# A nanobody against a bacterial acyl-CoA thioesterase

The target was a bacterial acyl-CoA thioesterase, an enzyme that hydrolyses thioesters of coenzyme A. Its site spanned several strands, a neighbouring loop and one side of a helix.

Target sequence: MTEHAEFVVEIPFHDIDLMRVVWHGHYYKYFELARTELFRRHHLDIDQMKELGLMFPVIESHCRYVSSLKYGETAVIRARMVEVEYRLKVTYQVFEATTERRVAKGYTIQVAVNAETGEMHMATPPVIRDLFEA

Starting nanobody: QVQLVESGGGLVQAGGSLRLSCAASGFTDPIIFYHWYRQAPGKEREWVAAIRVADGSTHYADSVKGRFTISRDNAKNTVYLQMNSLKPEDTAVYYCNVRVLLRGGGANNYWGQGTQVTVSA

Computed backbone of the complex, before any changes:
């Protein structure tokens, strides 16, 4: 609920498009950085996923843009797990770190998949749900 | 054990000055931003001023530019807010906030308990 993870990105020049702002597609990359931090804090890193024989492909992504980020600015991406029972839905807020100016918001939805067979789980395995409900 | 302790608040007449302090202790991760925020009764918390540690630059909300100055003392791990030409609308609880960078790029932020500033007409 109030538990979240934050990740900080100092905006590099190579993320900037011709309009001198971060190209909109890079926000999904920023989302992933914060989601990885969120999962790590809940003990679901690469090694844990391999041990459990699970993968978590993204099946839906959404981003709504409110303002721009420029080279030299620092972004904070705040990620929160909001659904875990059937899918893993993570919401994101992106803001400029200095002034807390709102930049973007969005979400991703992932599903648990058997890593060997590729079979999608109809509900999130209890071992995964327990990591986020504790 | 991390702590942020604000001090220096009080009652002051319009046109007066106050200097707020925020002493930071117990931090093992590098602080990358110092912020001051304020919250008036019945209103949302608003950002007031910031120091970005990487380049030492200072930044201010439009409502306080020219009147407030944020600074820090590297030796004491303390950040200050010098508030001049105070107005009744500056009345609020003032909060210190720091953001730290964790190994791997994650971040945490921490809040002080706040100090009351009251500006009388």
């Amino acid at each position: 609920m109030t538990e979240h993870a934050e990740f900080v990105v100092e905006i590099p020049f190579h993320d900037i498009d011709l309009m001198r702002v971060v190209w909109h597609g890079h926000y999904y990359k920023y989302f992933e950085l914060a989601r990885t931090e969120l999962f790590r804090r809940h003990h679901l890193d690469i090694d844990q996923m391999k041990e459990l024989g699970l993968m978590f492909p993204v099946i839906e992504s959404h981003c709504r843009y409110v303002s721009s980020l420029k080279y030299g600015e620092t972004a904070v991406i705040r990620a929160r797990m909001v659904e875990v029972e059937y899918r893993l839905k993570v919401t994101y807020q992106v803001f400029e770190a200095t002034t807390e100016r709102r930049v973007a918001k969005g979400y991703t939805i992932q599903v648990a998949v058997n890593a060997e067979t590729g079979e999608m789980h109809m509900a999130t395995p209890p071992v995964i749900r327990d990591l986020f409900e504790a | 054990q991390v702590q942020l302790v604000e001090s220096g608040g009080g009652l002051v007449q319009a046109g007066g000055s106050l200097r707020l302090s925020c002493a930071a202790s117990g931090f093992t991760d590098p602080i990358i931003f110092y912020h001051w925020y304020r919250q008036a009764p019945g209103k949302e918390r608003e950002w007031v001023a910031a120091i970005r540690v990487a380049d030492g630059s200072t930044h201010y909300a439009d409502s306080v530019k020219g009147r407030f100055t944020i600074s820090r003392d590297n030796a004491k791990n303390t950040v200050y807010l010098q508030m001049n030409s105070l107005k009744p609308e500056d009345t609020a609880v003032y909060y210190c906030n720091v953001r730290v960078l964790l190994r791997g790029g994650g971040a945490n932020n921490y809040w002080g308990q706040g100090t009351q500033v009251t500006v009388s007409a």

All structures were computed, and each change in binding reflects how a prediction model judged the interface, not a measurement. Each candidate carried swaps in the nanobody and was compared with the template, the best design so far. Numbering runs sequentially along each chain, without an antibody scheme.

## CDR3 and the target's strand and helix

The first candidate changed phenylalanine 33 to leucine, leucine 102 to glutamate and asparagine 108 to aspartate. In CDR1, Phe33 had rested on target Thr74, Ala97 and Thr98; in CDR3, Leu102 had grazed target Glu37 and Arg41, and Asn108 had hydrogen-bonded to that arginine. The swaps were predicted to impair binding. Both acids paired with Arg41, but Glu102 lay near the like-charged Glu37, Leu33 missed Thr74, and framework Trp47 lost its bond to the target's Thr98 backbone. These costs may have outweighed the salt bridges.

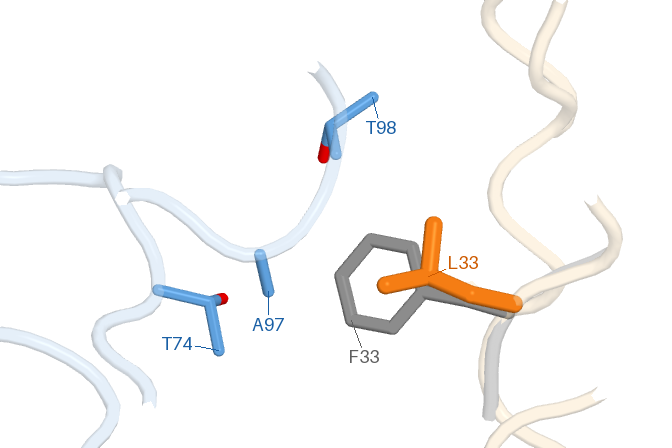
Phenylalanine 33 to leucine beside Thr74, Ala97 and Thr98, with the old side chain gray, the new one orange and target residues blue. Only one of the repeated predictions is pictured each time, with dashes for its possible hydrogen bonds; the discussion ignores those that don't recur across predictions.

Next came histidine 59 to asparagine, glycine 105 to leucine and alanine 107 to tyrosine. His59, in CDR2, had touched target Thr98, while Gly105 and Ala107 had bonded backbone to backbone with target Val8 and Glu6. Predicted binding was severely impaired, and no reliable pose emerged. Bulky side chains may have crowded the close backbone pairing.

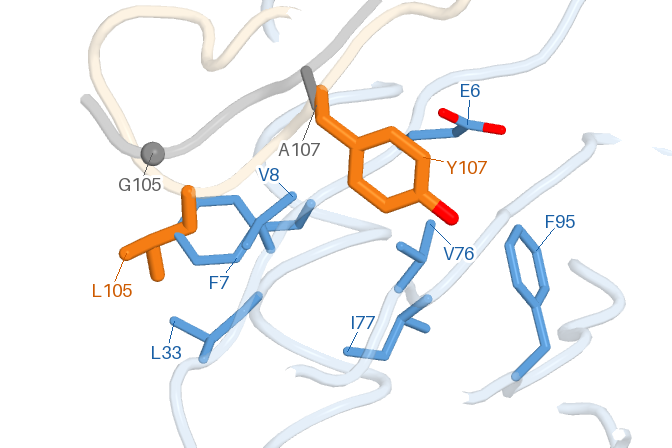
Alanine 107 to tyrosine and glycine 105 to leucine, overlaid on the earlier pose near target Glu6, Phe7 and Val8.

Another candidate combined phenylalanine 33 to leucine, glycine 104 to histidine and alanine 107 to serine. Gly104 had only brushed target Phe7. This set was predicted to improve binding and became the template. Leu33 again missed Thr74, but His104 reached target Arg40, and Ser107 kept its backbone bonds to Glu6 and Arg41 while adding contact with Val8. The broader CDR3 contact plausibly helped.

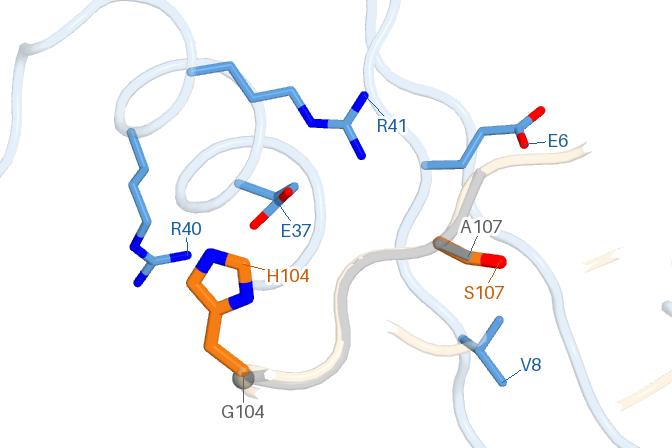
Alanine 107 to serine and glycine 104 to histidine, with target Glu6, Val8, Arg40 and Arg41.

Arginine 99 to glutamine, glycine 105 to histidine and glycine 106 to arginine followed. Arg99 had formed a salt bridge with target Glu6 and leaned on Val76; Gly105 had paired with Val8, and Gly106 had skimmed Glu6, Phe7 and Glu37. The model predicted greatly impaired binding and found no dependable pose. Losing either the charge pair or the glycines' flexibility could have been responsible.

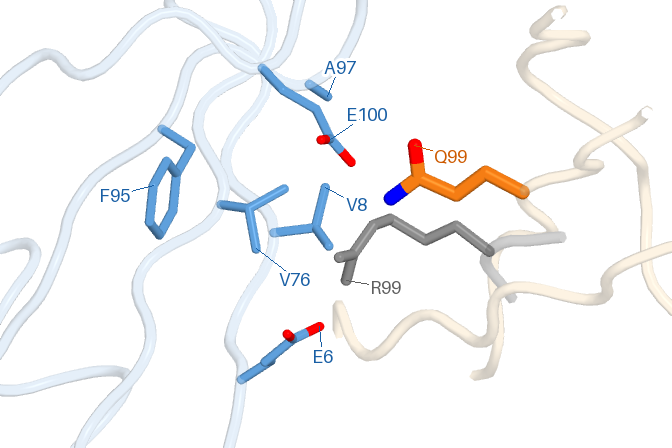
Arginine 99 to glutamine among target Glu6, Val8, Val76 and Phe95.

Alanine 50 to valine accompanied leucine 102 to lysine and glycine 105 to glutamate. Ala50, in CDR2, had sat against target Thr98, Leu102 at the edge of the helix, and Gly105 along the strand. Binding was predicted to be sharply impaired, with the placement uncertain. Once again a side chain at 105 may have disturbed the pairing.

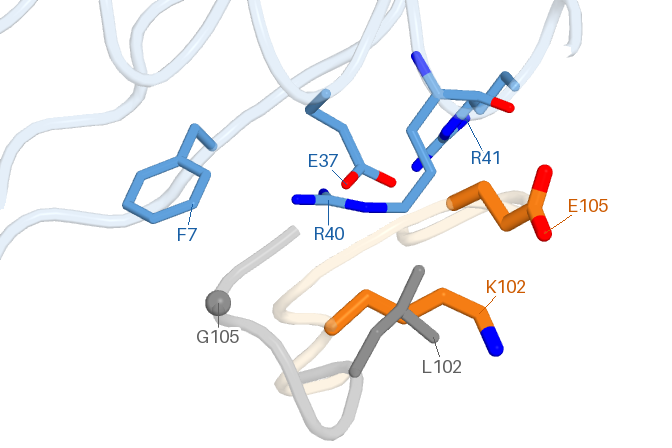
Glycine 105 to glutamate and leucine 102 to lysine, overlaid on the earlier pose near target Phe7, Glu37, Arg40 and Arg41.

A further candidate took isoleucine 32 to phenylalanine, glycine 106 to alanine and serine 107 to leucine. Ile32 and Ser107 had both touched target Val8, while Gly106 had made only glancing contacts. The trio was predicted to impair binding greatly. Phe32 added target Thr74 and Ala97, Ala106 met Glu37, and Leu107 reached Val76. However, the binder's Arg99 left Glu6 and Val76 for Glu100, suggesting that the added bulk displaced a useful interaction.

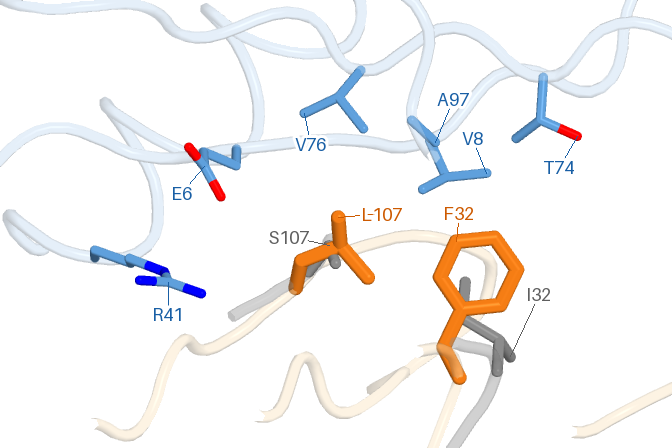
Serine 107 to leucine and isoleucine 32 to phenylalanine, with target Glu6, Val8, Thr74 and Val76.

Arginine 99 to serine was tried with histidine 104 to leucine and glycine 106 to arginine. Arg99 had held target Glu6, His104 had lain on Arg40, and Gly106 had skirted Glu37. The prediction was for heavily impaired binding, without a settled pose. Serine could not replace the salt bridge, and Arg106 may have been repelled by the helix's arginines.

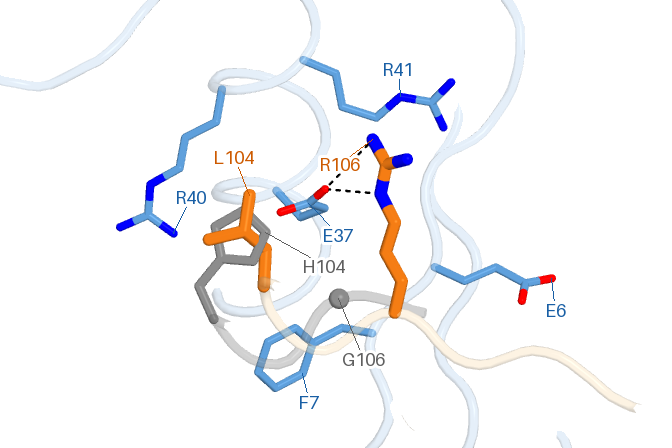
Histidine 104 to leucine and glycine 106 to arginine near target Glu37, Arg40 and Arg41.

## Around the target's Thr98 loop and back to the strand

Alanine 50 to lysine and leucine 102 to lysine replaced residues that had contacted target Thr98 and, faintly, Glu37 and Arg41. The pair was predicted to impair binding severely and yielded no trustworthy pose. Lys50 may have been too long for its space, and Lys102 would have brought positive charge toward Arg41.

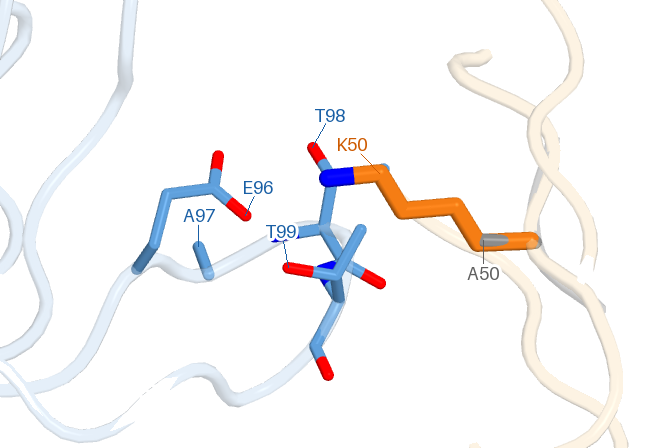
Alanine 50 to lysine, overlaid on the earlier pose beside target Ala97, Thr98 and Thr99.

Then came isoleucine 32 to tyrosine, arginine 52 to serine and serine 107 to proline. The old residues had engaged target Val8, Thr98 and the Glu6 backbone, respectively. Greatly impaired binding was predicted, and the complex could not be placed with confidence. Proline lacks an amide hydrogen, which could have broken the strand pairing.

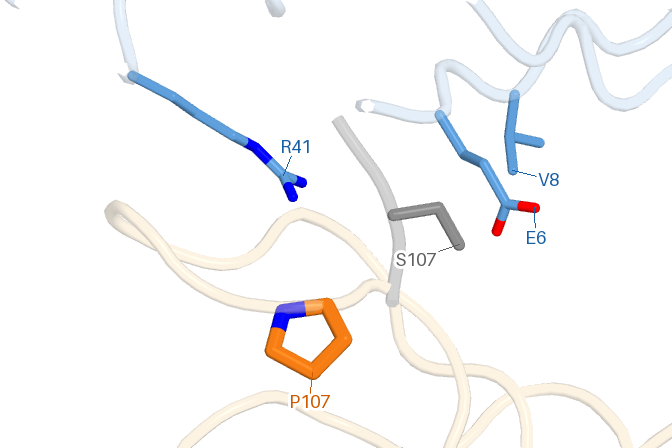
Serine 107 to proline, overlaid on the earlier pose with target Glu6, Val8 and Arg41.

Histidine 35 to tyrosine joined leucine 102 to glutamate and asparagine 108 to aspartate. His35, in CDR1, had bonded to the backbone of target Ala97 and Thr98; the other two had faced Arg41. Together they were predicted to improve binding, and the candidate became the template. Tyr35 kept the Ala97 bond and lay against Thr98, while Glu102 paired with target Arg40 and Asp108 with Arg41. The same acids had appeared in the first candidate, so their value probably depended on Tyr35 or the revised template.

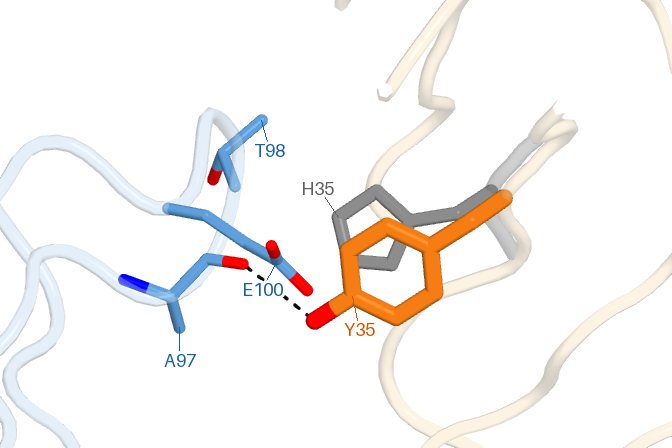
Histidine 35 to tyrosine beside target Ala97, Thr98 and Glu100.

On this template, arginine 52 to asparagine, glutamate 102 to serine and serine 107 to threonine altered residues that had met target Thr98, Arg40 and the strand, respectively. These swaps were predicted to impair binding. Thr107 kept its backbone bonds and gained packing, but Asn52 and Ser102 made no lasting contact, and the binder's His104 lost hydrogen bonds to Glu37 and Arg40. A looser hold on the helix was a likely cost.

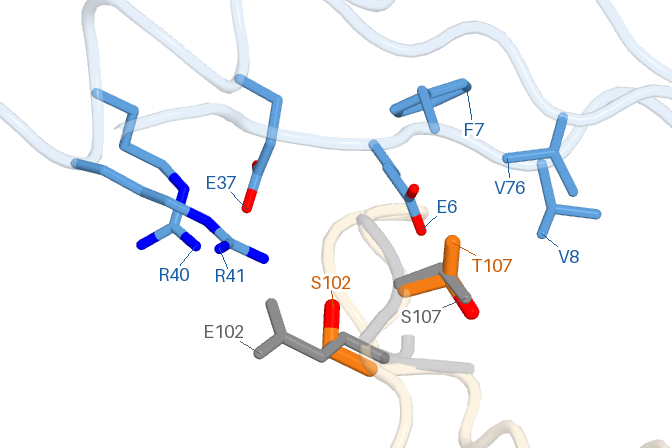
Serine 107 to threonine and glutamate 102 to serine, with target Glu6, Phe7, Val8 and Arg40.

Tyrosine 35 to leucine came with arginine 99 to isoleucine and leucine 101 to tyrosine. Tyr35 had bonded to target Ala97, Arg99 had paired with Glu6, and Leu101 had touched Val8. Modelled binding was strongly impaired, leaving no credible pose. The greasy replacements at 35 and 99 could supply neither polar interaction.

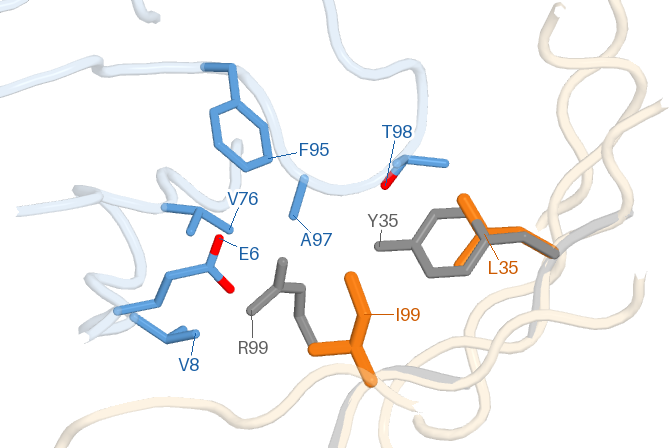
Arginine 99 to isoleucine and tyrosine 35 to leucine, overlaid on the earlier pose near target Glu6, Val76, Ala97 and Thr98.

Within CDR1, isoleucine 32 to methionine was paired with tyrosine 35 to asparagine. Ile32 had by now only grazed target Val8, whereas Tyr35 had held Ala97 and Thr98. The combination was predicted to impair binding markedly. Met32 reached Val8 and Thr74, but Asn35 scarcely met Thr98, and the binder's Ala50 and Arg52 lost that residue too. Asparagine was probably too short to hold the loop.

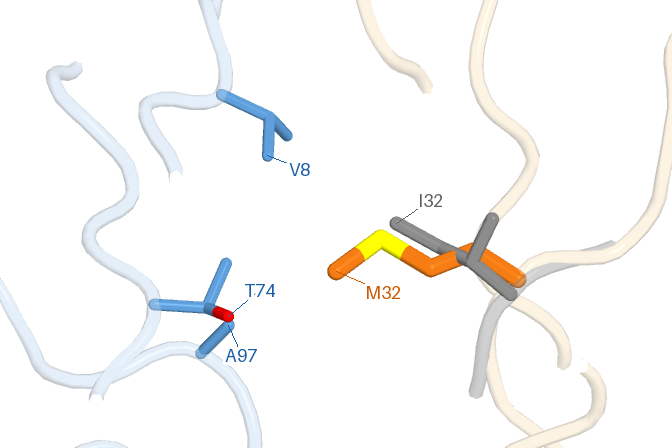
Isoleucine 32 to methionine with target Val8, Thr74 and Ala97.

## CDR2 and the rim of the interface

Leucine 33 to glutamate, alanine 50 to tyrosine and histidine 104 to tyrosine were tested together. Leu33 and Ala50 had flanked target Thr98, and His104 had bonded to Glu37 and Arg40. Predicted binding was badly impaired, with no clear pose. Burying a charge or a large ring against Thr98 may have been prohibitive.

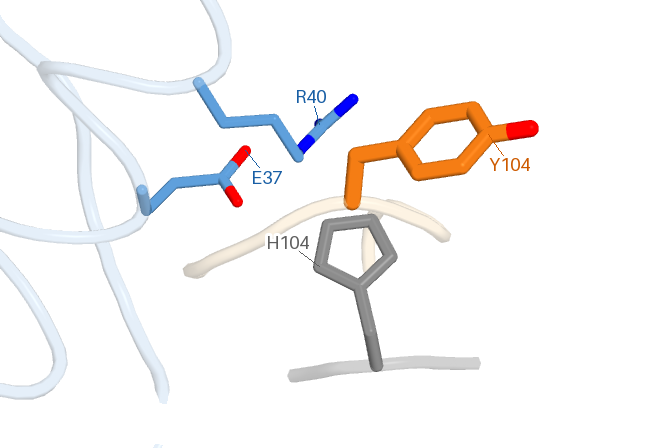
Histidine 104 to tyrosine, overlaid on the earlier pose near target Glu37 and Arg40.

Arginine 52 to lysine accompanied aspartate 108 to glutamate and asparagine 109 to tryptophan. Arg52 had rested on target Thr98, Asp108 had paired with Arg41, and Asn109 had brushed Glu6. The model predicted a large impairment of binding. Yet Lys52 formed a salt bridge with target Glu10, Glu108 kept Arg41, and Trp109 engaged Glu6 and Glu100. Although His104 lost its hydrogen bonds, the contacts did not explain so large a drop.

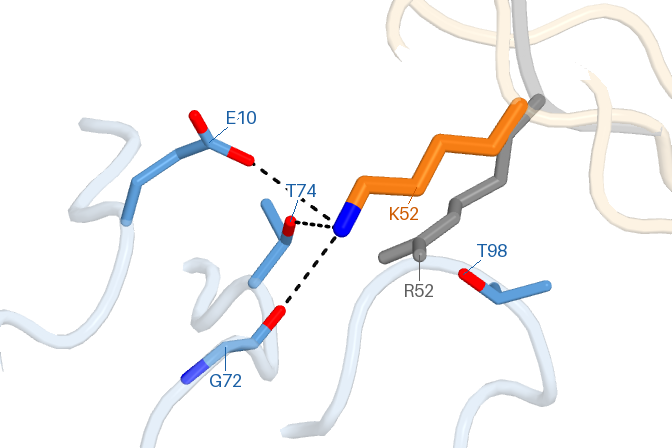
Arginine 52 to lysine among target Glu10, Gly72, Thr74 and Thr98.

Arginine 52 to lysine returned with two reversions, leucine 33 to phenylalanine and histidine 104 to glycine. The outgoing residues had contacted the target's Thr98 loop and, for His104, its helix. Binding was predicted to be essentially unchanged, and the template stayed. Phe33 regained Thr74 and Lys52 paired with Glu10, perhaps offsetting the helix contacts lost at 104.

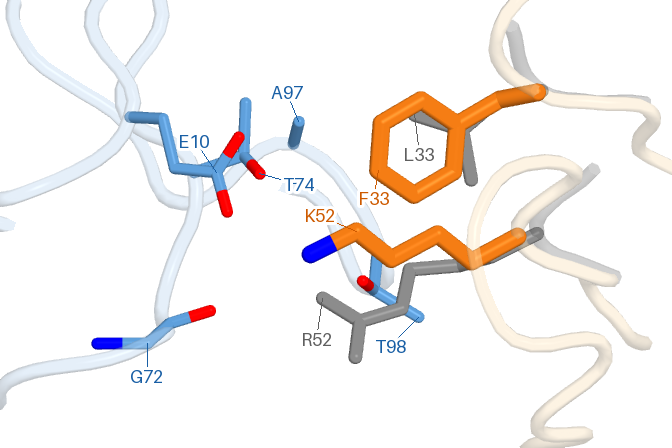
Leucine 33 to phenylalanine and arginine 52 to lysine, with target Glu10, Thr74 and Thr98.

Aspartate 55 to lysine, in CDR2, was combined with asparagine 109 to threonine. Asp55 had made no stable contact, and Asn109 had only skimmed target Glu6. The pair was predicted to improve binding and was kept. Neither new residue gained a contact, and His104 lost its hydrogen bonds, so the contacts left the gain unexplained.

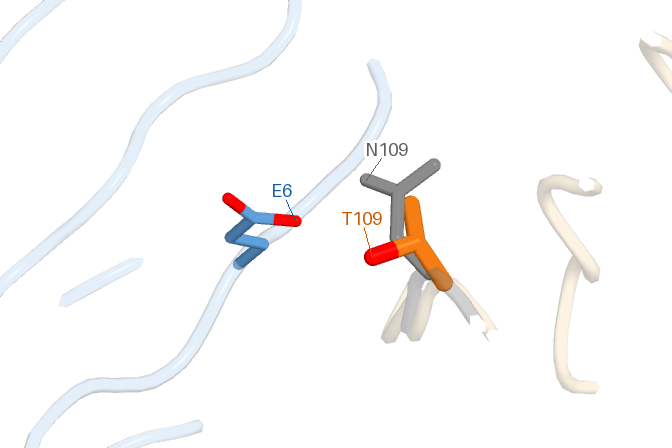
Asparagine 109 to threonine beside target Glu6.

## The interface as a whole

That candidate was the best overall, with a confidently modelled interface and predicted binding greatly improved over the start. It carried Leu33, Tyr35, Lys55, Glu102, His104, Ser107, Asp108 and Thr109.

Final nanobody: QVQLVESGGGLVQAGGSLRLSCAASGFTDPIILYYWYRQAPGKEREWVAAIRVAKGSTHYADSVKGRFTISRDNAKNTVYLQMNSLKPEDTAVYYCNVRVLERHGGSDTYWGQGTQVTVSA

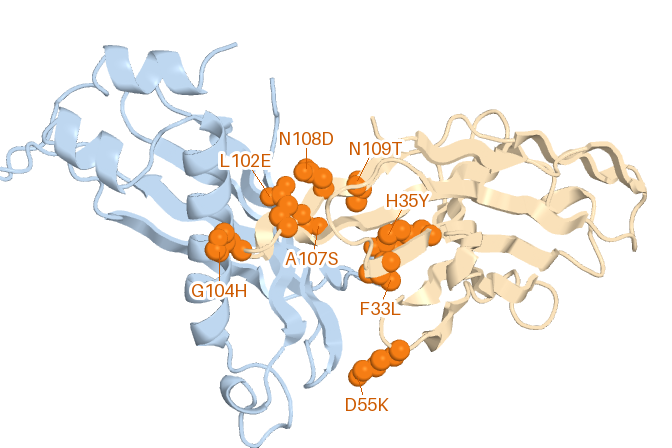
The final complex, with the target pale blue, the nanobody pale orange and side chains differing from the start as orange spheres.

Because swaps always came in groups, no single one could be credited. The predictions favored a CDR3 paired with the backbone of target Glu6 and Val8, with glycine at 105 and a small residue at 107. They favored arginine at 99 for target Glu6 and, in the right setting, acids at 102 and 108 facing the helix's arginines; both ultimately paired with Arg41.

Around target Ala97 and Thr98, they favored leucine or phenylalanine at binder position 33, a hydrogen-bonding ring at 35 and alanine at 50, supported by His59 and Trp47, with framework Tyr37 bonding to target Glu100. They disfavored candidates that replaced Ile32 or Arg99, enlarged 50, 105 or 106, placed lysine at 102, or put bulk or proline at 107.